# Interface edits in a nanobody designed against an XRE family regulator

The target was an XRE family transcriptional regulator from Bacteroidales, possibly a single domain of the protein. The binder was a 124-residue nanobody.

Target sequence: MTITQDGINITKRFFEAIEILRLDKYIRGVQTFTRNHGINYWNMMTIRKEPDKHILKPEYILWLCDDYNISLEWIMNGNGMFYKSKHNHD

Starting nanobody: QVQLQQSGGGLVQAGGSLRLSCAASGRLSLFIFMGWFRQAPGKEREFVGGIRLLWDEITYADSVRGRFTISRDDAKATVYLQMNSLKPEDTAVYYCATGYNSYNPDRIGSYSIWGQGTQVTVSS

A model of the two together, with the target as the first chain:
Amino acid sequence: MTITQDGINITKRFFEAIEILRLDKYIRGVQTFTRNHGINYWNMMTIRKEPDKHILKPEYILWLCDDYNISLEWIMNGNGMFYKSKHNHD
Amino acid sequence: QVQLQQSGGGLVQAGGSLRLSCAASGRLSLFIFMGWFRQAPGKEREFVGGIRLLWDEITYADSVRGRFTISRDDAKATVYLQMNSLKPEDTAVYYCATGYNSYNPDRIGSYSIWGQGTQVTVSS
């Protein structure tokens, strides 16, 4: 099965989101996320190394967004602000 | 505070070359992507090219494709814009920028931190 360009870009934005969280000091690295959810670290690193060959599980996106108040639109479409606004959650 | 320090630029004859530098405070891996923009007098600031730093993925505006090259030096936390085959219409103030406000690399609103600008003048 060939992973589409949309799937590759979603995976790439997921790992860019991890890096933003690290830059913003919310996590030390991807292992914070994998440990919190019982995800095999090496499987996650395999996806990161070869996003054109390995499918990111969609629940990882849901969990990352819920954990850190990240816009689902930013990861799925590359659109809008990275963090959800206060007005959307108040 | 993250800051971008630009260098390079100047006056060059048409057909010549210049290299612009954009040095980040801190490690380059601390930025998600870097963009280059330019603004000629009386015109809006326009996208020149950008790089997704995690993926080393580079995009160019059509007007500069094949003439300009973006590269990086992680040790110096610096992104470069190599400008070849320069034309008088390339004359502008060039800006580097970084940020993650929106994922659209060709949009000014995607960038929250801007360099101070570098004048490039191409004479005929």

The site centred on target helix residues N9 to D24 and a second stretch from W74 to Y83. Initially, the nanobody's CDR1 and CDR2 loops lay along the helix, while CDR3 reached both parts. Numbering is sequential along each chain and follows no antibody scheme.

All structures and binding changes came from a model's predictions of each interface, and none was measured. Each mutant was built from and compared with the best design so far, called the reference.

1. After L30W and R52G, the predicted affinity was far lower. Binder L30 in CDR1 had rested against target L23, while R52 in CDR2 had packed against target K12 and formed a salt bridge with E16. Glycine cannot supply that charge pair, but the mutant could not be placed reliably, and neither edit could be singled out. The starting design remained the reference.

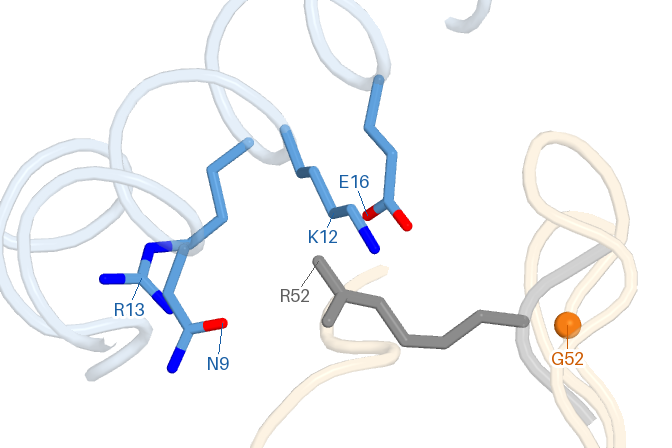
R52G is shown with the old side chain in gray, the new residue in orange, and target N9, K12, R13 and E16 in blue. Each close-up shows one of several predicted models, with close polar atoms joined by dashes; the text follows the consensus of the predictions, so the two can differ.

2. The mutant carrying R27T, W55R and S102P was predicted to associate far less readily than the reference. Binder W55 in CDR2 had lain against target K12, F15, E16 and P51 and hydrogen-bonded to the K12 backbone. Binder R27 had sat near the like charge of target R22, and S102 had only grazed the target. Losing the tryptophan ring was a plausible cause, although no dependable pose emerged.

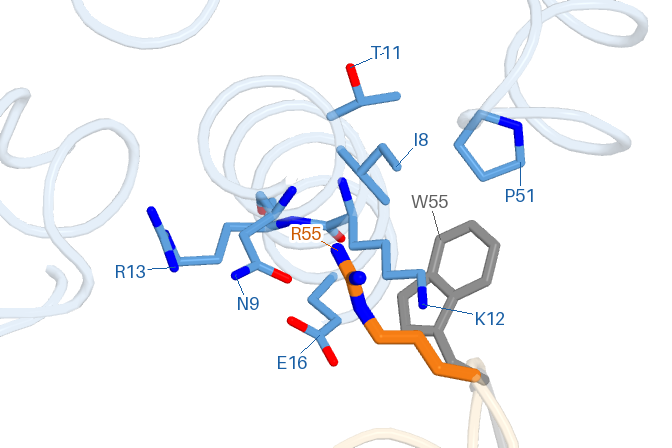
W55R is shown near target K12, E16 and P51, with the mutant laid onto the earlier pose.

3. The computed binding change for L54W was a decrease. In CDR2, leucine had contacted target F15 and E16, whereas tryptophan met E16 and E19. Binder I32 also lost target E19 and L23, although R27 and S29 gained bonds to target D24. The larger ring may have shifted how the loops sat on the helix.

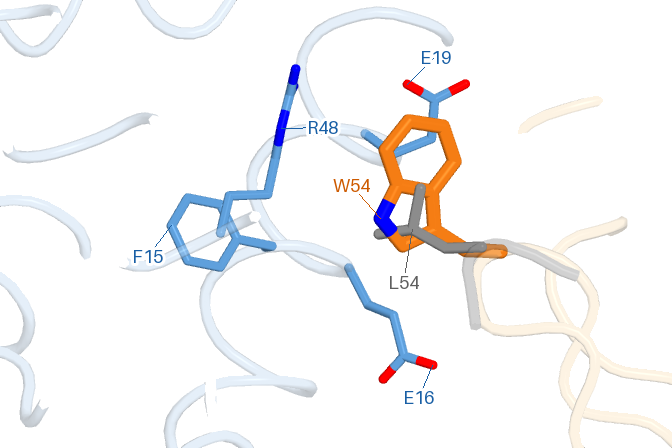
L54W is shown with target F15, E16, E19 and R48.

4. Relative to the reference, L28A and P105V made the nanobody a better predicted binder. Neither original residue had touched the target steadily. Afterwards, A28 in CDR1 brushed target L23, and V105 in CDR3 still had no consistent partner. These contacts did little to explain the gain. Both edits were carried forward.

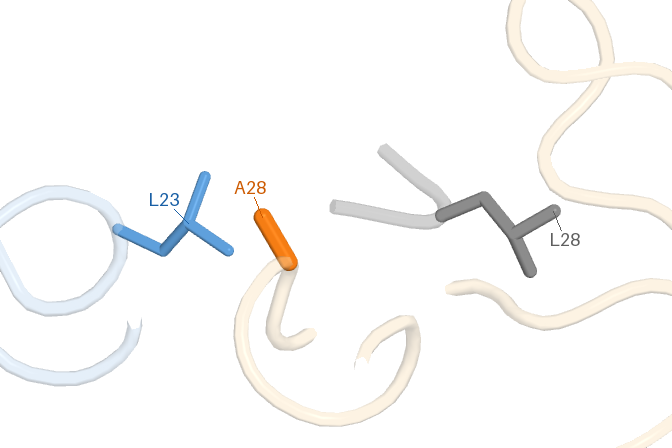
L28A is shown beside target L23, with the old binder laid onto the new pose.

5. After A28R and I32A, the modelled affinity was lower. Binder position 28 only grazed target L23 with either side chain. I32, also in CDR1, had packed against target E19 and L23, while alanine made just a glancing contact with I20. Reduced coverage of the helix was a likely cause, though the edits were not separated.

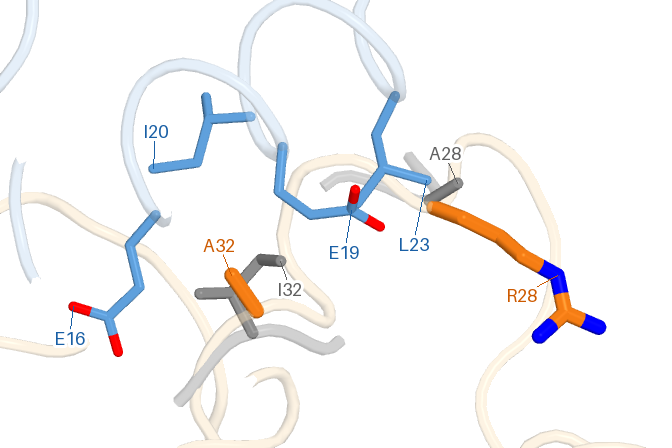
I32A and A28R are shown with target E16, E19, I20 and L23.

6. The R52I, Y100F mutant was expected to associate far less readily than the reference. Isoleucine scarcely reached target E16, giving up the arginine's salt bridge there, its hydrogen bond to N9 and its packing against K12. In CDR3, F100 kept target F82 and the backbone hydrogen bond to W74 but lost I20. Binder W55 also lost its bond to the target K12 backbone. Placing a nonpolar residue among charged ones at position 52 probably contributed.

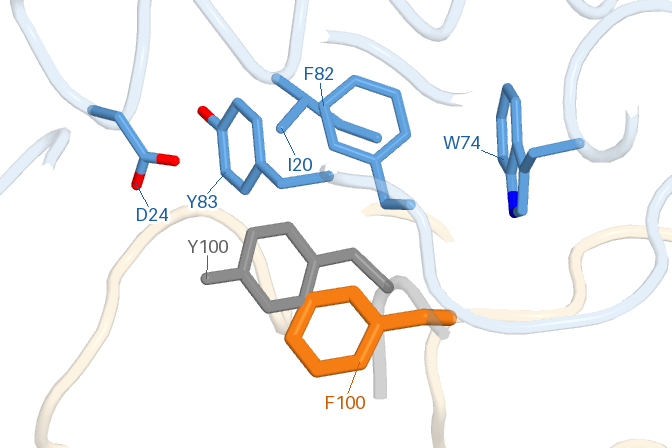
Y100F is shown with target I20, D24, W74, F82 and Y83.

7. For Y111E, the computed change in binding was an increase. The CDR3 tyrosine had made no steady target contact, and glutamate lightly touched target M81. No salt bridge appeared, so the contacts left the benefit largely unexplained. This mutant became the reference.

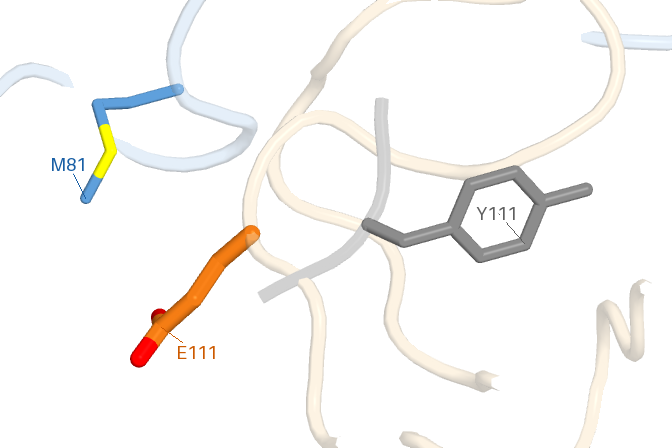
Y111E is shown beside target M81, with the old binder laid onto the new pose.

8. Compared with the reference, I32Q, Y100F and S110D gave a roughly equivalent predicted binder. Binder position 32 exchanged target I20 for E19 and L23, suggesting that glutamine was long enough to cover the helix. Lacking a hydroxyl, F100 lost the hydrogen bond to target D24, but it packed against I20, W74 and F82. Binder position 110 still only brushed target M81. New hydrogen bonds from binder Y103 and R107 may have offset the loss. The edits were not kept.

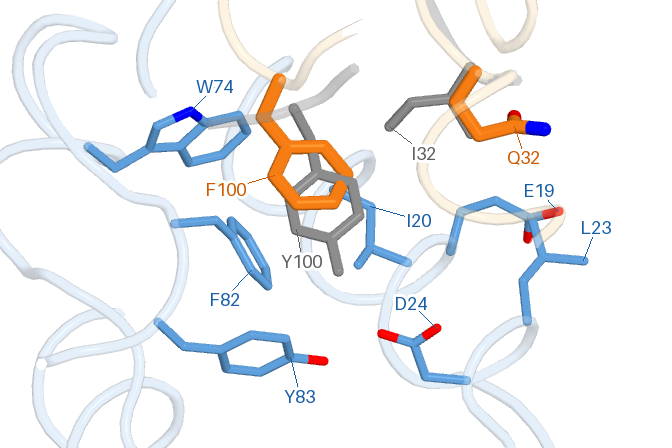
Y100F and I32Q are shown with target E19, I20, L23, D24, W74, F82 and Y83.

9. After F33L, the predicted affinity was about the same. The CDR1 phenylalanine had rested on target E16 and W74, while leucine made no lasting contact, and binder S29 lost its packing against target L23. The ring therefore seemed dispensable in this setting, though the reference retained it.

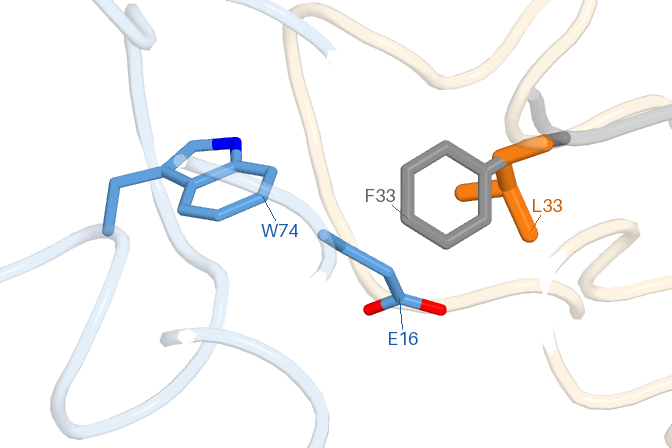
F33L is shown with target E16 and W74.

10. The E111I mutant was predicted to associate less readily than the reference. The light contact between binder position 111 and target M81 disappeared, which seemed too little to explain the decline. Glutamate had outperformed both tyrosine and isoleucine, perhaps because a charged, flexible side chain suited this part of CDR3.

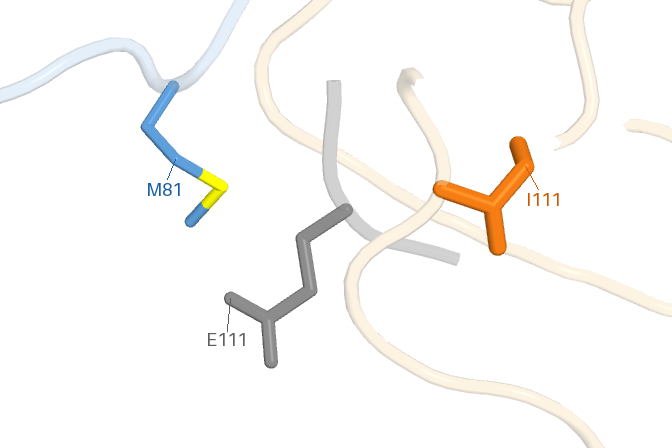
E111I is shown beside target M81.

11. The computed binding change for S29P, F33L and R52Y was a large decrease. Binder S29 had packed against target I20 and L23 and hydrogen-bonded to D24, and proline both lacks a hydroxyl and restricts the backbone. Tyrosine could not reproduce the salt bridge from binder R52 to target E16. Since F33L alone had been tolerated, suspicion fell on the other two edits, but there was no reliable pose to inspect.

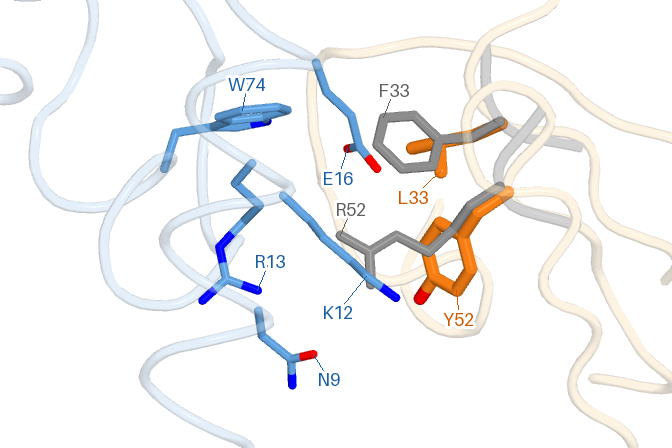
R52Y and F33L are shown with target N9, K12, R13, E16 and W74.

12. Relative to the reference, N101D left the nanobody a comparable predicted binder. The CDR3 asparagine had packed against target M81 and hydrogen-bonded to the F82 backbone, whereas aspartate only skimmed that region. Binder R107 gained a hydrogen bond to target N79, possibly in compensation. The reference kept asparagine.

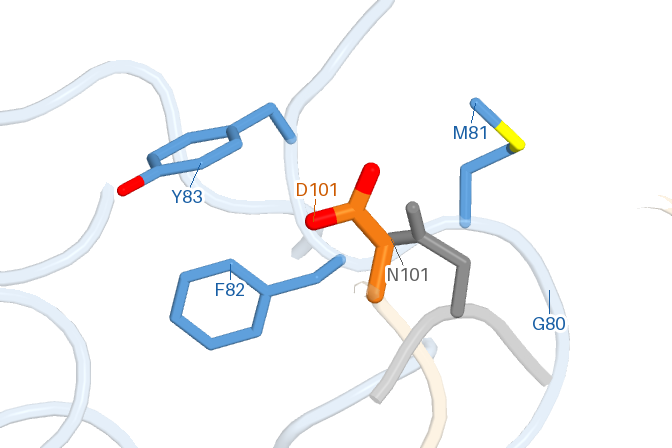
N101D is shown with target G80, M81, F82 and Y83.

13. After R27Q, the modelled affinity was essentially unchanged. A salt bridge from this CDR1 position to target D24 became a hydrogen bond, and binder N101 gained a bond to the target G78 backbone. A positive charge thus appeared unnecessary at position 27. The edit was not adopted.

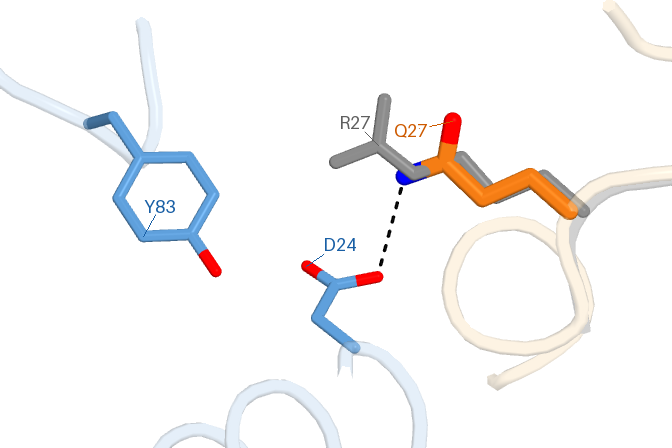
R27Q is shown with target D24 and Y83.

14. The D106S mutant was expected to associate about as readily as the reference. Neither aspartate nor serine at this CDR3 position engaged the target consistently, which fitted the lack of effect. The reference was unchanged.

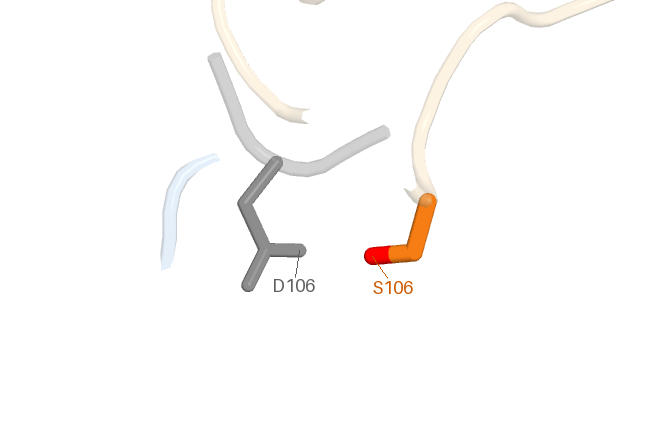
D106S is shown with the old binder laid onto the new pose and no target residue near enough to draw.

15. For L54V, the computed change in binding was negligible. Valine kept the packing against target E16 and E19 but lost F15, while binder Y100 and N101 gained contacts with target W74 and G78, respectively. Because tryptophan had also lost target F15, its poorer result more likely reflected bulk than that missing contact. Leucine was retained.

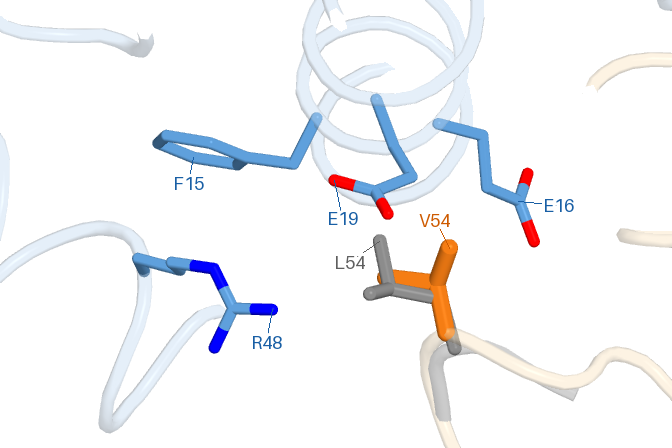
L54V is shown with target F15, E16, E19 and R48.

16. Against the reference, R27S, S102E and S110V produced a better predicted binder. V110 in CDR3 packed against target G80, where the absence of a side chain leaves the backbone accessible. Binder N101 and R107 gained hydrogen bonds to the target G78 backbone and N79, respectively. Meanwhile, binder position 27 lost its salt bridge to target D24, and position 102 lost its backbone bond to target G80. A closer fit to the target loop may have outweighed these losses, but no single edit could be credited. All three were carried forward.

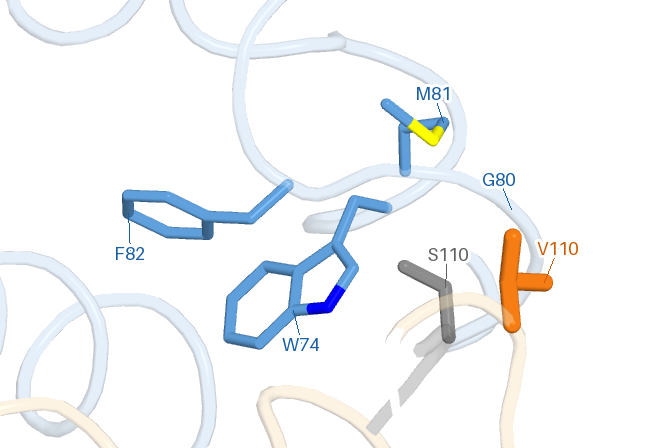
S110V is shown with target W74, G80, M81 and F82.

17. After R52E and W55Q, the predicted affinity was far lower. Binder R52 had paired with target E16, which glutamate would be expected to repel. Glutamine lacked the broad ring that binder W55 had laid against target K12, F15, E16, R48 and P51. Either change could have been responsible, and the model found no convincing bound arrangement.

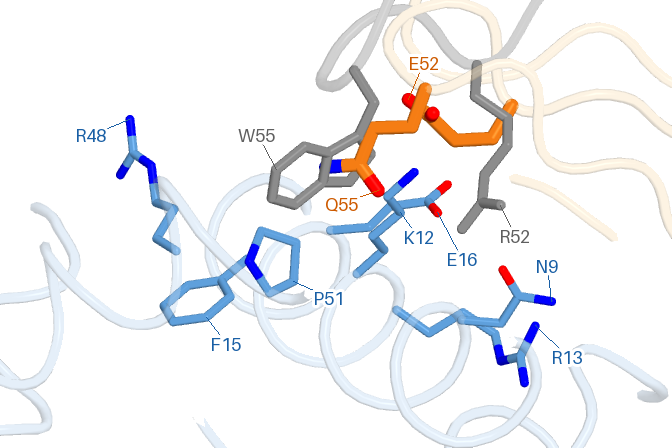
W55Q and R52E are shown with target N9, K12, R13, F15, E16, R48 and P51.

18. The R52K, W55F mutant was predicted to associate far less readily than the reference. Lysine kept the salt bridge to target E16 but lost the N9 hydrogen bond and K12 packing. Phenylalanine kept most of the ring contacts but lost target P51 and the bond to the K12 backbone. Binder E57 came close to the like charge of target E16, and binder R107 and V110 lost contacts with the target loop. Charge and aromaticity alone were apparently insufficient, perhaps because arginine's branched head or tryptophan's ring NH was needed.

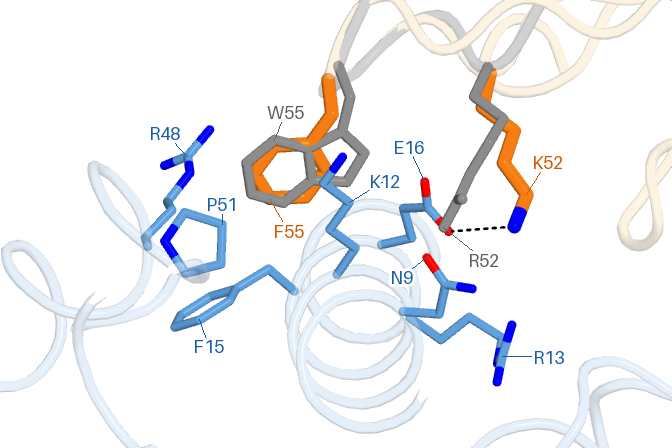
W55F and R52K are shown with target N9, K12, R13, F15, E16, R48 and P51.

The best design overall was mutant 16, which carried R27S, L28A, S102E, P105V, S110V and Y111E. It was predicted to bind far better than the starting nanobody, and its interface was modelled with confidence.

Final nanobody: QVQLQQSGGGLVQAGGSLRLSCAASGSASLFIFMGWFRQAPGKEREFVGGIRLLWDEITYADSVRGRFTISRDDAKATVYLQMNSLKPEDTAVYYCATGYNEYNVDRIGVESIWGQGTQVTVSS

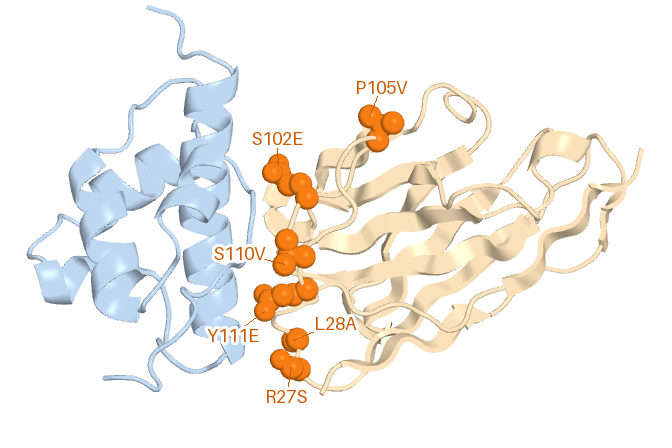
The final complex is shown with the target in pale blue, the binder in pale orange, and side chains that differ from the start as orange spheres.

On the target helix, the predictions favored keeping binder R52, which engaged target N9, K12 and E16, and binder W55, which covered target F15 and P51 and bonded to the K12 backbone. Every mutant that altered either fared far worse, although neither was edited alone. Nearby, they favored a moderate aliphatic side chain, leucine or valine, at binder position 54, and apparently one longer than alanine at position 32.

On the rest of the site, the favored design placed an aromatic ring at binder position 100 against target I20 and F82, with polar N101 and R107 hydrogen-bonding along target N77 to G80. Glutamate at binder position 111, beside target M81, was the only edit to improve predicted binding by itself, while the small nonpolar A28 and V110 arrived in favorable combinations. The predictions argued against tryptophan at position 54, tyrosine or isoleucine at 111, and even a conservative replacement of the R52 and W55 pair.